# Antibody variants against a Chloroflexota glutaredoxin domain-containing protein

The antibody Fv covered a mixed surface of a glutaredoxin domain-containing protein from Chloroflexota: a hydrophobic patch where strands met a helix, bordered by polar residues, an acidic loop and the N-terminus. Nothing was measured; all structures and effects on binding were computed.

Target sequence: MITVFTHPECEYSKMLIDDLEESGENFQNIDLLVDPEFWNSVENVCKGNRMTPLTVYEDGSHQVGYNGVASKF

Starting Fv: VH: EVQLVQSGAEVKKPGASVKVSCKASGYTFTGHYIHWVRQAPGQGLEWIGGIYPESGFTFYRRKFQGRVTMTADTSTSTVYMELSSLRSEDTAVYYCARVDKRNAAGDYWGQGTLVTVSS VL: DVQVTQSPSSLSASVGDRVTITCRSSESLLNSSGTNRLSWYLHKPGKAPQLLIYEASNRASGVPDRFSGSGSGTDFTLTISSLQPEDFATYYCQQTFELLQTFGQGTKVEIK

Modelled complex:
């Protein structure tokens, strides 16, 4: 199952979630406002930056942003 | 052929830190998650967290957030788990496991590292 | 978080017995590609855990065919068709559906 790290103040996070829900694909959402301890996972792959959304795949690959754009915190 | 070889047993005092190593061989090290699992005496298996060595992506169970750090050295094909602010309840055998890319199961395991925390 | 609960916590059995162990998940483990993200392990004191079953029903390499897994969604079963002396161990299910994974509490299979 894919995992997305999102923030409610990030419009790109909302767009990504909407797309995943419409596709019917299983995903886990980690809301960084609710679970701020998971910022360390985002920072580890974003060169210390707090960027959303972050998508992590089961095969270990990841994608920062939605259509090439992300929010920075 | 796939092997995960862990560092030796450790005895620590409360409040100290421990760093356990897990050296991998026989496969493409950077292409698999490594998970860490422990078993305290008389207890079941407890999943701690994991790392994807290629990207450095880490994720930890909430109860370990702030006390655990996982790192990877791709030049030596080695993963490390460091646990700080040790307590007696951290006494356990700690295992590393390779995660299968397709089914997410722990298919190969290290031999385990006993960490004893005593005053 | 997805929790998995095993039943029973322990059992006593004799060599040759058929043994069944159940694992129940708080949420469905069936992913969008139609696979159940549930694994079974055997664990003996002083040894590393050994993968028995992945994706609910697939036997791992080198695992004897007396071990089988079944179930889907939230309810899963590990079956040992004819218990052997080397099968006395503790068995764990694990959900691999989420990033943060969870083991069941274990089922100890003891000699009668």
């Amino acid at each position: 199952m894919i995992t997305v790290f999102t923030h409610p103040e990030c419009e790109y996070s909302k767009m990504l979630i909407d797309d995943l829900e419409e596709s019917g694909e299983n995903f886990q959402n980690i809301d960084l406002l609710v679970d701020p301890e998971f910022w360390n996972s985002v920072e580890n792959v974003c060169k210390g930056n707090r960027m959303t959304p972050l998508t992590v795949y089961e095969d270990g690959s990841h994608q920062v942003g939605y259509n090439g754009v992300a929010s920075k915190f | 052929e796939v092997q995960l070889v862990q560092s030796g047993a450790e005895v620590k005092k409360p409040g100290a830190s421990v760093k356990v190593s897990c050296k991998a061989s026989g496969y493409t090290f950077t292409g698999h998650y490594i998970h860490w699992v422990r078993q305290a005496p008389g207890q079941g298996l407890e999943w701690i967290g994991g790392i994807y060595p290629e990207s450095g992506f880490t994720f930890y169970r909430r109860k370990f957030q702030g006390r655990v750090t996982m790192t990877a050295d791709t030049s030596t094909s080695t993963v490390y788990m460091e646990l700080s602010s040790l307590r007696s309840e951290d006494t356990a055998v700690y295992y590393c496991a390779r995660v299968d890319k397709r089914n997410a199961a722990g298919d190969y395991w290290g031999q385990g590292t006993l960490v004893t925390v005593s005053s | 978080d997805v929790q998995v609960t095993q039943s029973p916590s322990s059992l006593s059995a004799s060599v040759g017995d058929r043994v069944t162990i159940t694992c129940r998940s708080s949420e469905s483990l069936l992913n969008s590609s139609g696979t159940n993200r549930l694994s079974w392990y055997l664990h003996k004191p002083g040894k590393a855990p050994q993968l028995l079953i992945y994706e609910a029903s697939n036997r791992a390499s080198g695992v004897p065919d007396r071990f089988s897994g079944s179930g889907s969604g939230t309810d899963f079963t590990l079956t040992i068709s004819s218990l052997q002396p080397e099968d006395f161990a503790t068995y764990y299910c694990q959900q691999t559906f989420e990033l943060l994974q969870t083991f069941g509490q274990g089922t100890k299979v003891e000699i009668k």

HC and LC mark the antibody's heavy and light chains, each numbered sequentially. Residues without a chain label belong to the target.

## 1. HC p.Tyr52Arg

HC Tyr52, in CDR-H2, lay against Asp59 and Gly60 and hydrogen-bonded to the Asp59 backbone. The arginine variant was predicted to underperform the starting design by a wide margin. It could not be placed reliably, which suggested that a complementary charge was no substitute for a ring against this acidic loop.

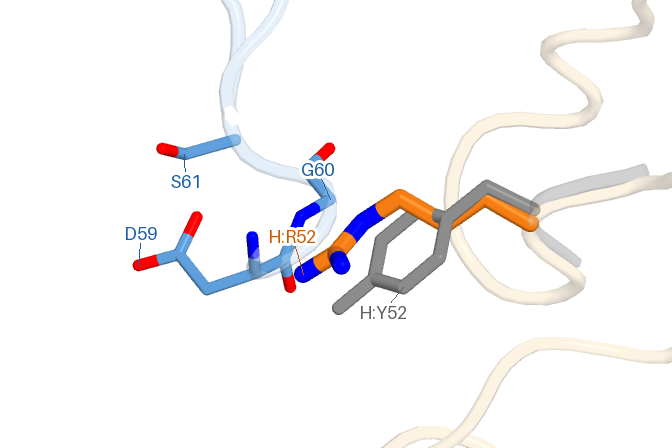
HC p.Tyr52Arg overlaid on the earlier pose near Asp59, Gly60 and Ser61, with the old side chain gray, the new orange and target residues blue. In every panel, a dashed line is a polar contact in that particular model; the description keeps to bonds found in a majority of the models.

## 2. LC p.Thr96Ser/p.Phe97Ile

In CDR-L3, LC Thr96 made no lasting contact, while LC Phe97 rested on Met1 and Asn26. Predicted binding was essentially unchanged, and the starting design remained the current lead. LC Ile97 touched only Met1, and the hydrogen bonds from HC Tyr33 to Tyr57 and LC Ser32 to Asn26 disappeared, apparently at little net cost.

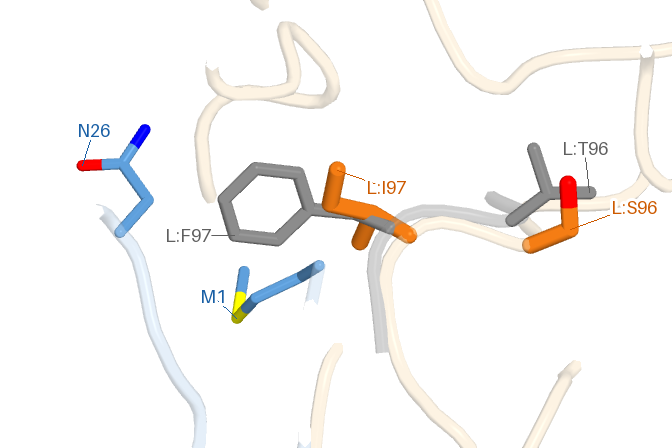
LC p.Thr96Ser/p.Phe97Ile with Met1 and Asn26.

## 3. HC p.Tyr52Phe / LC p.Phe97Leu

This candidate removed the hydroxyl from the ring on Asp59 and Gly60, and replaced the ring on Met1 and Asn26. Modelled binding came out stronger than for the current lead, and both replacements were kept.

HC Phe52 preserved the packing without the hydrogen bond. LC Leu97 sat against Met1 and formed a backbone-to-backbone hydrogen bond with it. Leucine may have let the main chains approach, but neither replacement was tested alone.

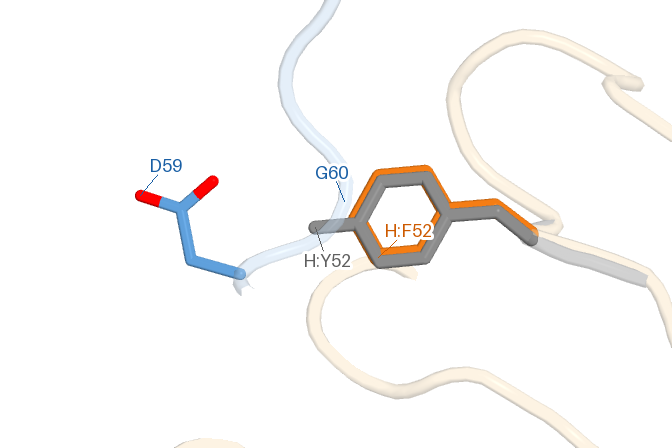
HC p.Tyr52Phe beside Asp59 and Gly60.

## 4. HC p.Phe59Met

HC Phe59, in CDR-H2, only grazed Ser41. With methionine swapped in, the Fv ended up a stronger predicted binder and became the current lead. HC Met59 reached Phe5, Ile30 and Phe38, probably because its flexible, nonpolar side chain could follow a path closed to a rigid ring. Elsewhere, HC Gln65 gained a hydrogen bond to Asn40, while HC Tyr33 lost its bond to the Tyr57 backbone.

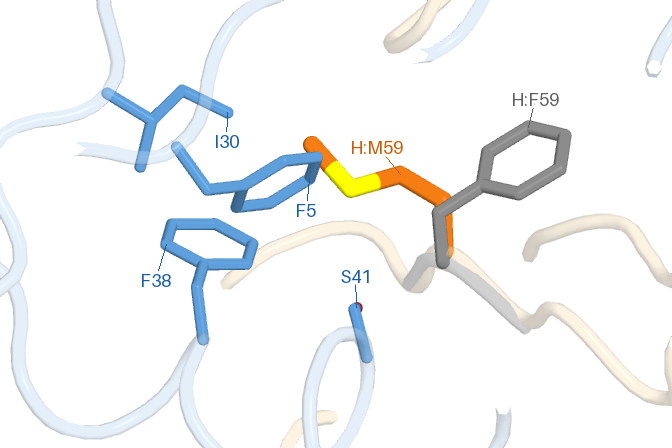
HC p.Phe59Met with Phe5, Ile30, Phe38 and Ser41.

## 5. HC p.Thr58Tyr/p.Met59Phe

HC Thr58 hydrogen-bonded to Asn44 and, through its backbone, to Ser41; HC Met59 contacted Phe5, Ile30 and Phe38. In the model, this candidate fell far short of the current lead.

HC Tyr58 kept the Ser41 bond, leaned on Asn40 and Asn44, and exchanged the Asn44 bond for one to the Asn40 backbone. HC Phe59 again merely brushed Ser41, and the bonds from HC Gln65 to Asn40 and LC Ser32 to the Asn26 backbone were lost. Vacating the hydrophobic patch likely explained part of the drop, and the bulky tyrosine may have added to it.

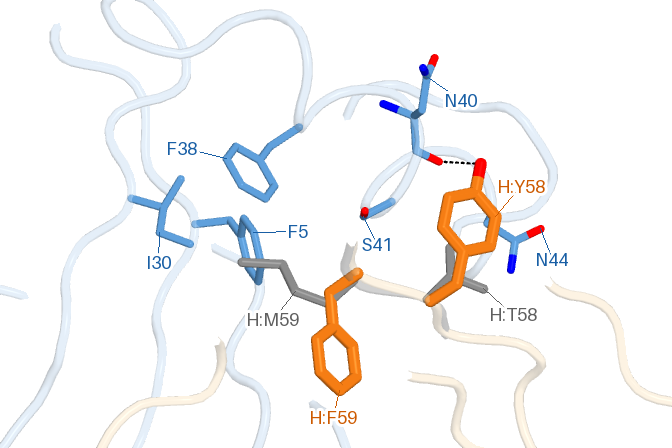
HC p.Thr58Tyr/p.Met59Phe with Phe5, Ile30, Phe38, Asn40, Ser41 and Asn44.

## 6. HC p.Ser55Ile / LC p.Arg37Asn

HC Ser55, in CDR-H2, skimmed Asn44, Val45 and His62, while LC Arg37, in CDR-L1, formed a salt bridge with Glu58. Computed binding was severely impaired, and no dependable pose emerged. Neutral asparagine could not supply that charge pair, and isoleucine may have crowded the site, but their shares were unresolved.

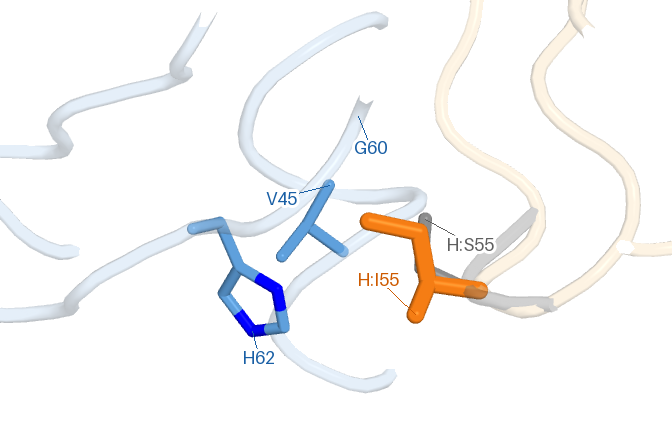
HC p.Ser55Ile near Val45, Gly60 and His62.

## 7. HC p.Thr58Ile/p.Lys101Glu

HC Thr58 bonded to Ser41 and Asn44, and HC Lys101, in CDR-H3, lay just within reach of Glu58 and Asp59. With both replaced, predicted binding came out far weaker than for the current lead. The pose was uncertain; losing the threonine hydroxyl and placing an acid beside two others were both plausible causes.

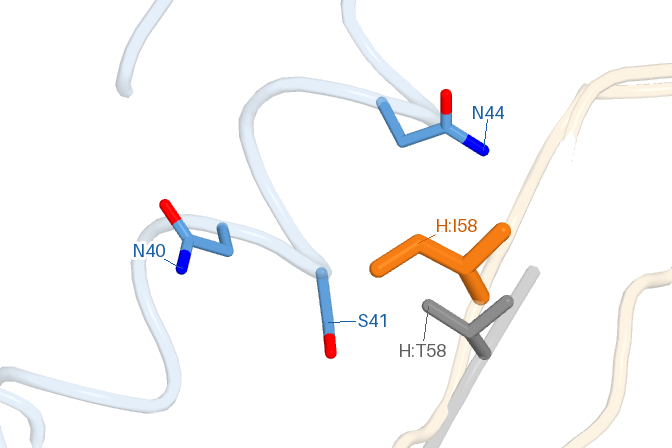
HC p.Thr58Ile near Asn40, Ser41 and Asn44.

## 8. HC p.Ser55Val / LC p.Glu98Tyr

HC Ser55 lightly touched Asn44, Val45 and His62, and LC Glu98, in CDR-L3, rested on Gln28. With valine and tyrosine swapped in, the Fv was expected to bind much like the current lead, which stayed. HC Val55 met His62, and LC Tyr98 covered Met1 and Gln28. The added packing brought no evident gain, although opposing effects could have cancelled.

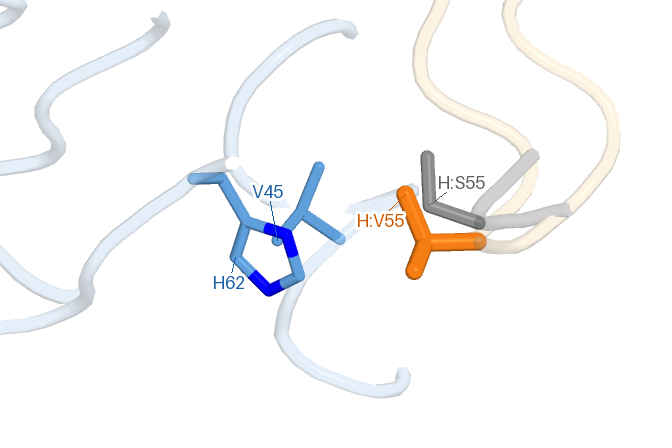
HC p.Ser55Val beside Val45 and His62.

## 9. HC p.Phe57Arg / LC p.Arg37Asn

HC Phe57, in CDR-H2, nestled among Phe5, Ser41, Val45 and Val56, while LC Arg37 paired with Glu58. This candidate greatly underperformed the current lead in predicted binding and had no trustworthy pose. Putting a charge into a nonpolar patch was probably costly, as was giving up the salt bridge.

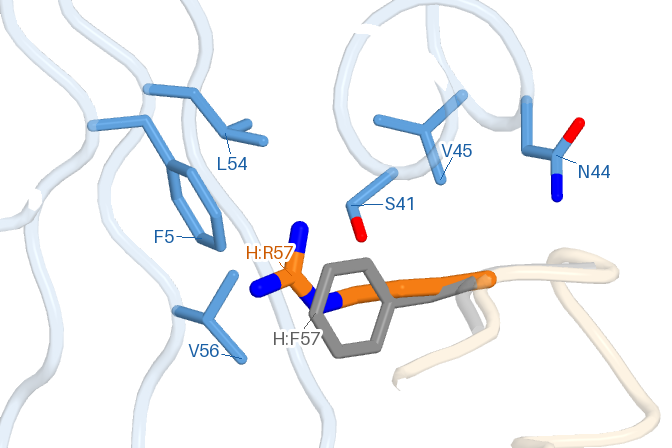
HC p.Phe57Arg overlaid on the earlier pose, with Phe5, Ser41, Asn44, Val45, Leu54 and Val56.

## 10. HC p.Phe57Leu

Here the same ring on Phe5, Ser41, Val45 and Val56 gave way to a smaller hydrophobic side chain. Modelled binding was impaired. HC Leu57 kept the other contacts but missed Phe5, and HC Met59 lost Ile30. A new hydrogen bond from LC Asn31 to Glu58 apparently did not compensate for the underfilled patch.

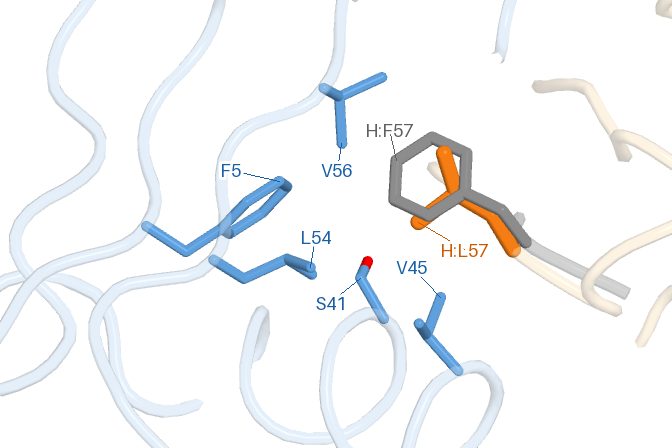
HC p.Phe57Leu with Phe5, Ser41, Val45, Leu54 and Val56.

## 11. HC p.Phe52Tyr / LC p.Arg37Lys

In the current lead, HC Phe52 lay on Gly60 and LC Arg37 bridged to Glu58. With these conservative replacements, computed binding came out weaker. HC Tyr52 regained its packing and hydrogen bond at Asp59, and LC Lys37 retained the salt bridge, so the contacts did not explain the decline.

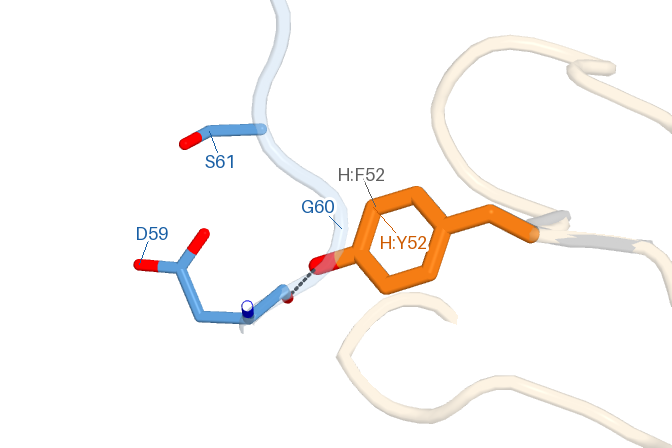
HC p.Phe52Tyr beside Asp59, Gly60 and Ser61.

## 12. HC p.Ser55Lys / LC p.Leu97His

HC Ser55 bordered Asn44, Val45 and His62, while LC Leu97 held Met1 through packing and a backbone hydrogen bond. With lysine and histidine in their places, the Fv ended up a much weaker predicted binder, with no well-defined pose. A long, charged side chain near Val45 or a more polar partner for Met1 could have been responsible.

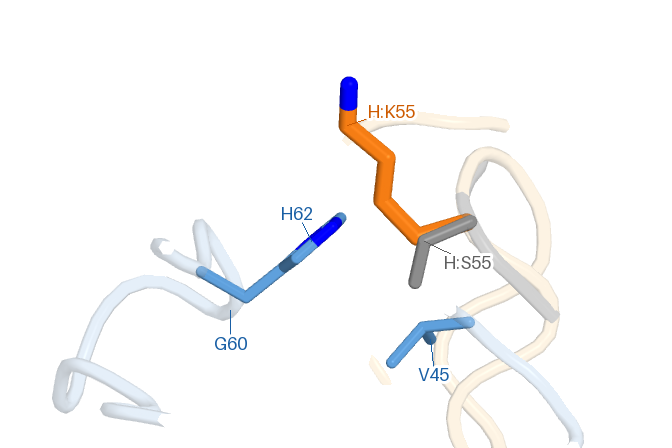
HC p.Ser55Lys overlaid on the earlier pose near Val45, Gly60 and His62.

## 13. HC p.Ser55Tyr/p.Lys101Gln

Both original residues made only glancing contacts, HC Ser55 with Asn44, Val45 and His62, and HC Lys101 with Glu58 and Asp59. The candidate was predicted to trail the current lead by a long way. Its placement was unreliable, but the tyrosine may have lacked room, and glutamine removed a positive charge near the acidic loop.

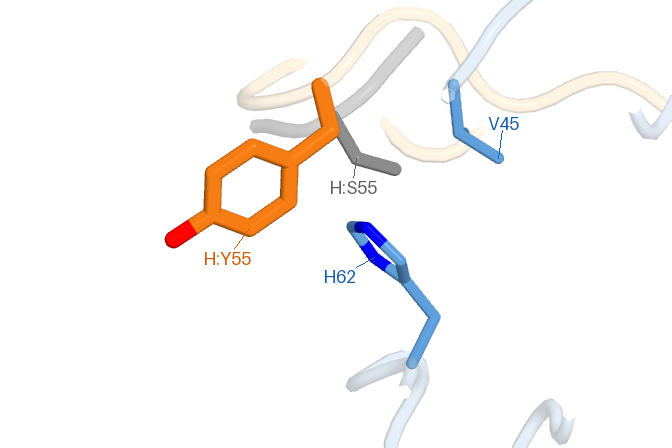
HC p.Ser55Tyr overlaid on the earlier pose near Val45 and His62.

## 14. HC p.Ser55Leu

This replacement changed only the serine at the edge of Asn44, Val45 and His62. Predicted binding was sharply impaired. HC Leu55 pressed against His62, and the HC Gly56 backbone gained a hydrogen bond to Asn44, so lost contacts were not the explanation. Leucine may have been too large to fit without strain, consistent with the smaller valine being tolerated in candidate 8.

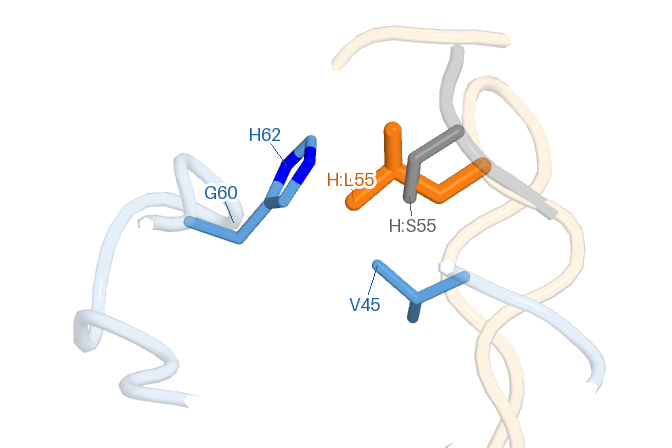
HC p.Ser55Leu with Val45, Gly60 and His62.

## 15. HC p.Phe52Tyr / LC p.Ser33Asn

HC Phe52 rested on Gly60, while LC Ser33, in CDR-L1, had no persistent partner on the target. With this pair, modelled binding came out stronger than for the current lead, and both replacements were kept.

HC Tyr52 again covered Asp59 and Gly60 and bonded to the Asp59 backbone. LC Asn33 made no stable contact, although LC Glu98 now reached Met1. The hydroxyl may have helped, but an indirect effect of the asparagine could not be excluded. Because candidate 11 shared this tyrosine, its lysine became the likelier cause of that decline.

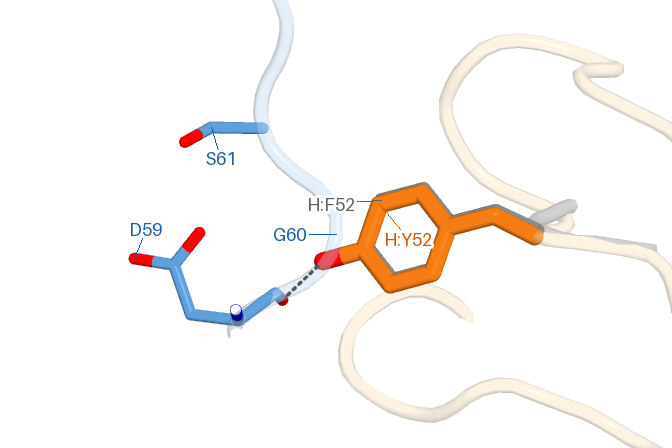
HC p.Phe52Tyr with Asp59, Gly60 and Ser61.

## The best design and what the target favored

Candidate 15 ranked highest, with predicted binding far better than the start and a confidently modelled interface. It differed from the start by HC p.Phe59Met and LC p.Ser33Asn/p.Phe97Leu, with HC position 52 back at tyrosine.

Final Fv: VH: EVQLVQSGAEVKKPGASVKVSCKASGYTFTGHYIHWVRQAPGQGLEWIGGIYPESGFTMYRRKFQGRVTMTADTSTSTVYMELSSLRSEDTAVYYCARVDKRNAAGDYWGQGTLVTVSS VL: DVQVTQSPSSLSASVGDRVTITCRSSESLLNSNGTNRLSWYLHKPGKAPQLLIYEASNRASGVPDRFSGSGSGTDFTLTISSLQPEDFATYYCQQTLELLQTFGQGTKVEIK

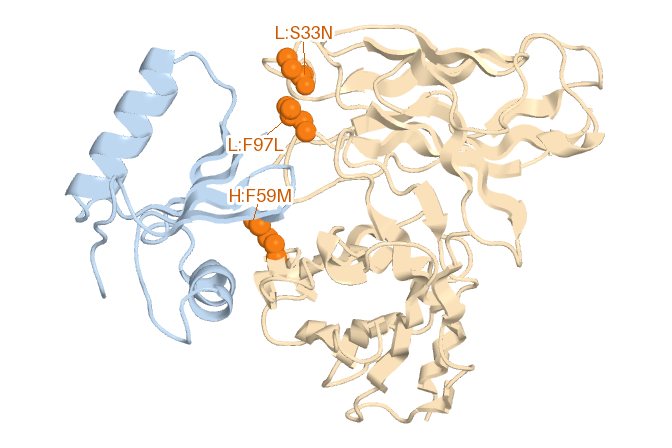
The whole final complex, with the target pale blue, the antibody pale orange and side chains that differ from the start as orange spheres.

The predictions favored an interface centered on CDR-H2: a phenyl ring at HC 57 and a flexible methionine at HC 59 on the patch around Phe5, an aromatic ring at HC 52 against Gly60, and threonine at HC 58 bonding to Ser41 and Asn44. Evidence from paired replacements also supported arginine at LC 37 opposite Glu58, a hydrophobic residue at LC 97 on Met1, and lysine at HC 101 near the acidic loop. Framework residues HC Arg62, paired with Asp35 and Glu37, and HC Gln65, bonded to Asn40, extended the interface but were never varied.

The predictions argued most directly against arginine at HC 52, shrinking HC 57 to leucine, and a bulky residue at HC 55, where a small side chain appeared safest. Less directly, they disfavored charge in the hydrophobic patch and the removal of positive charges facing Glu58 and Asp59.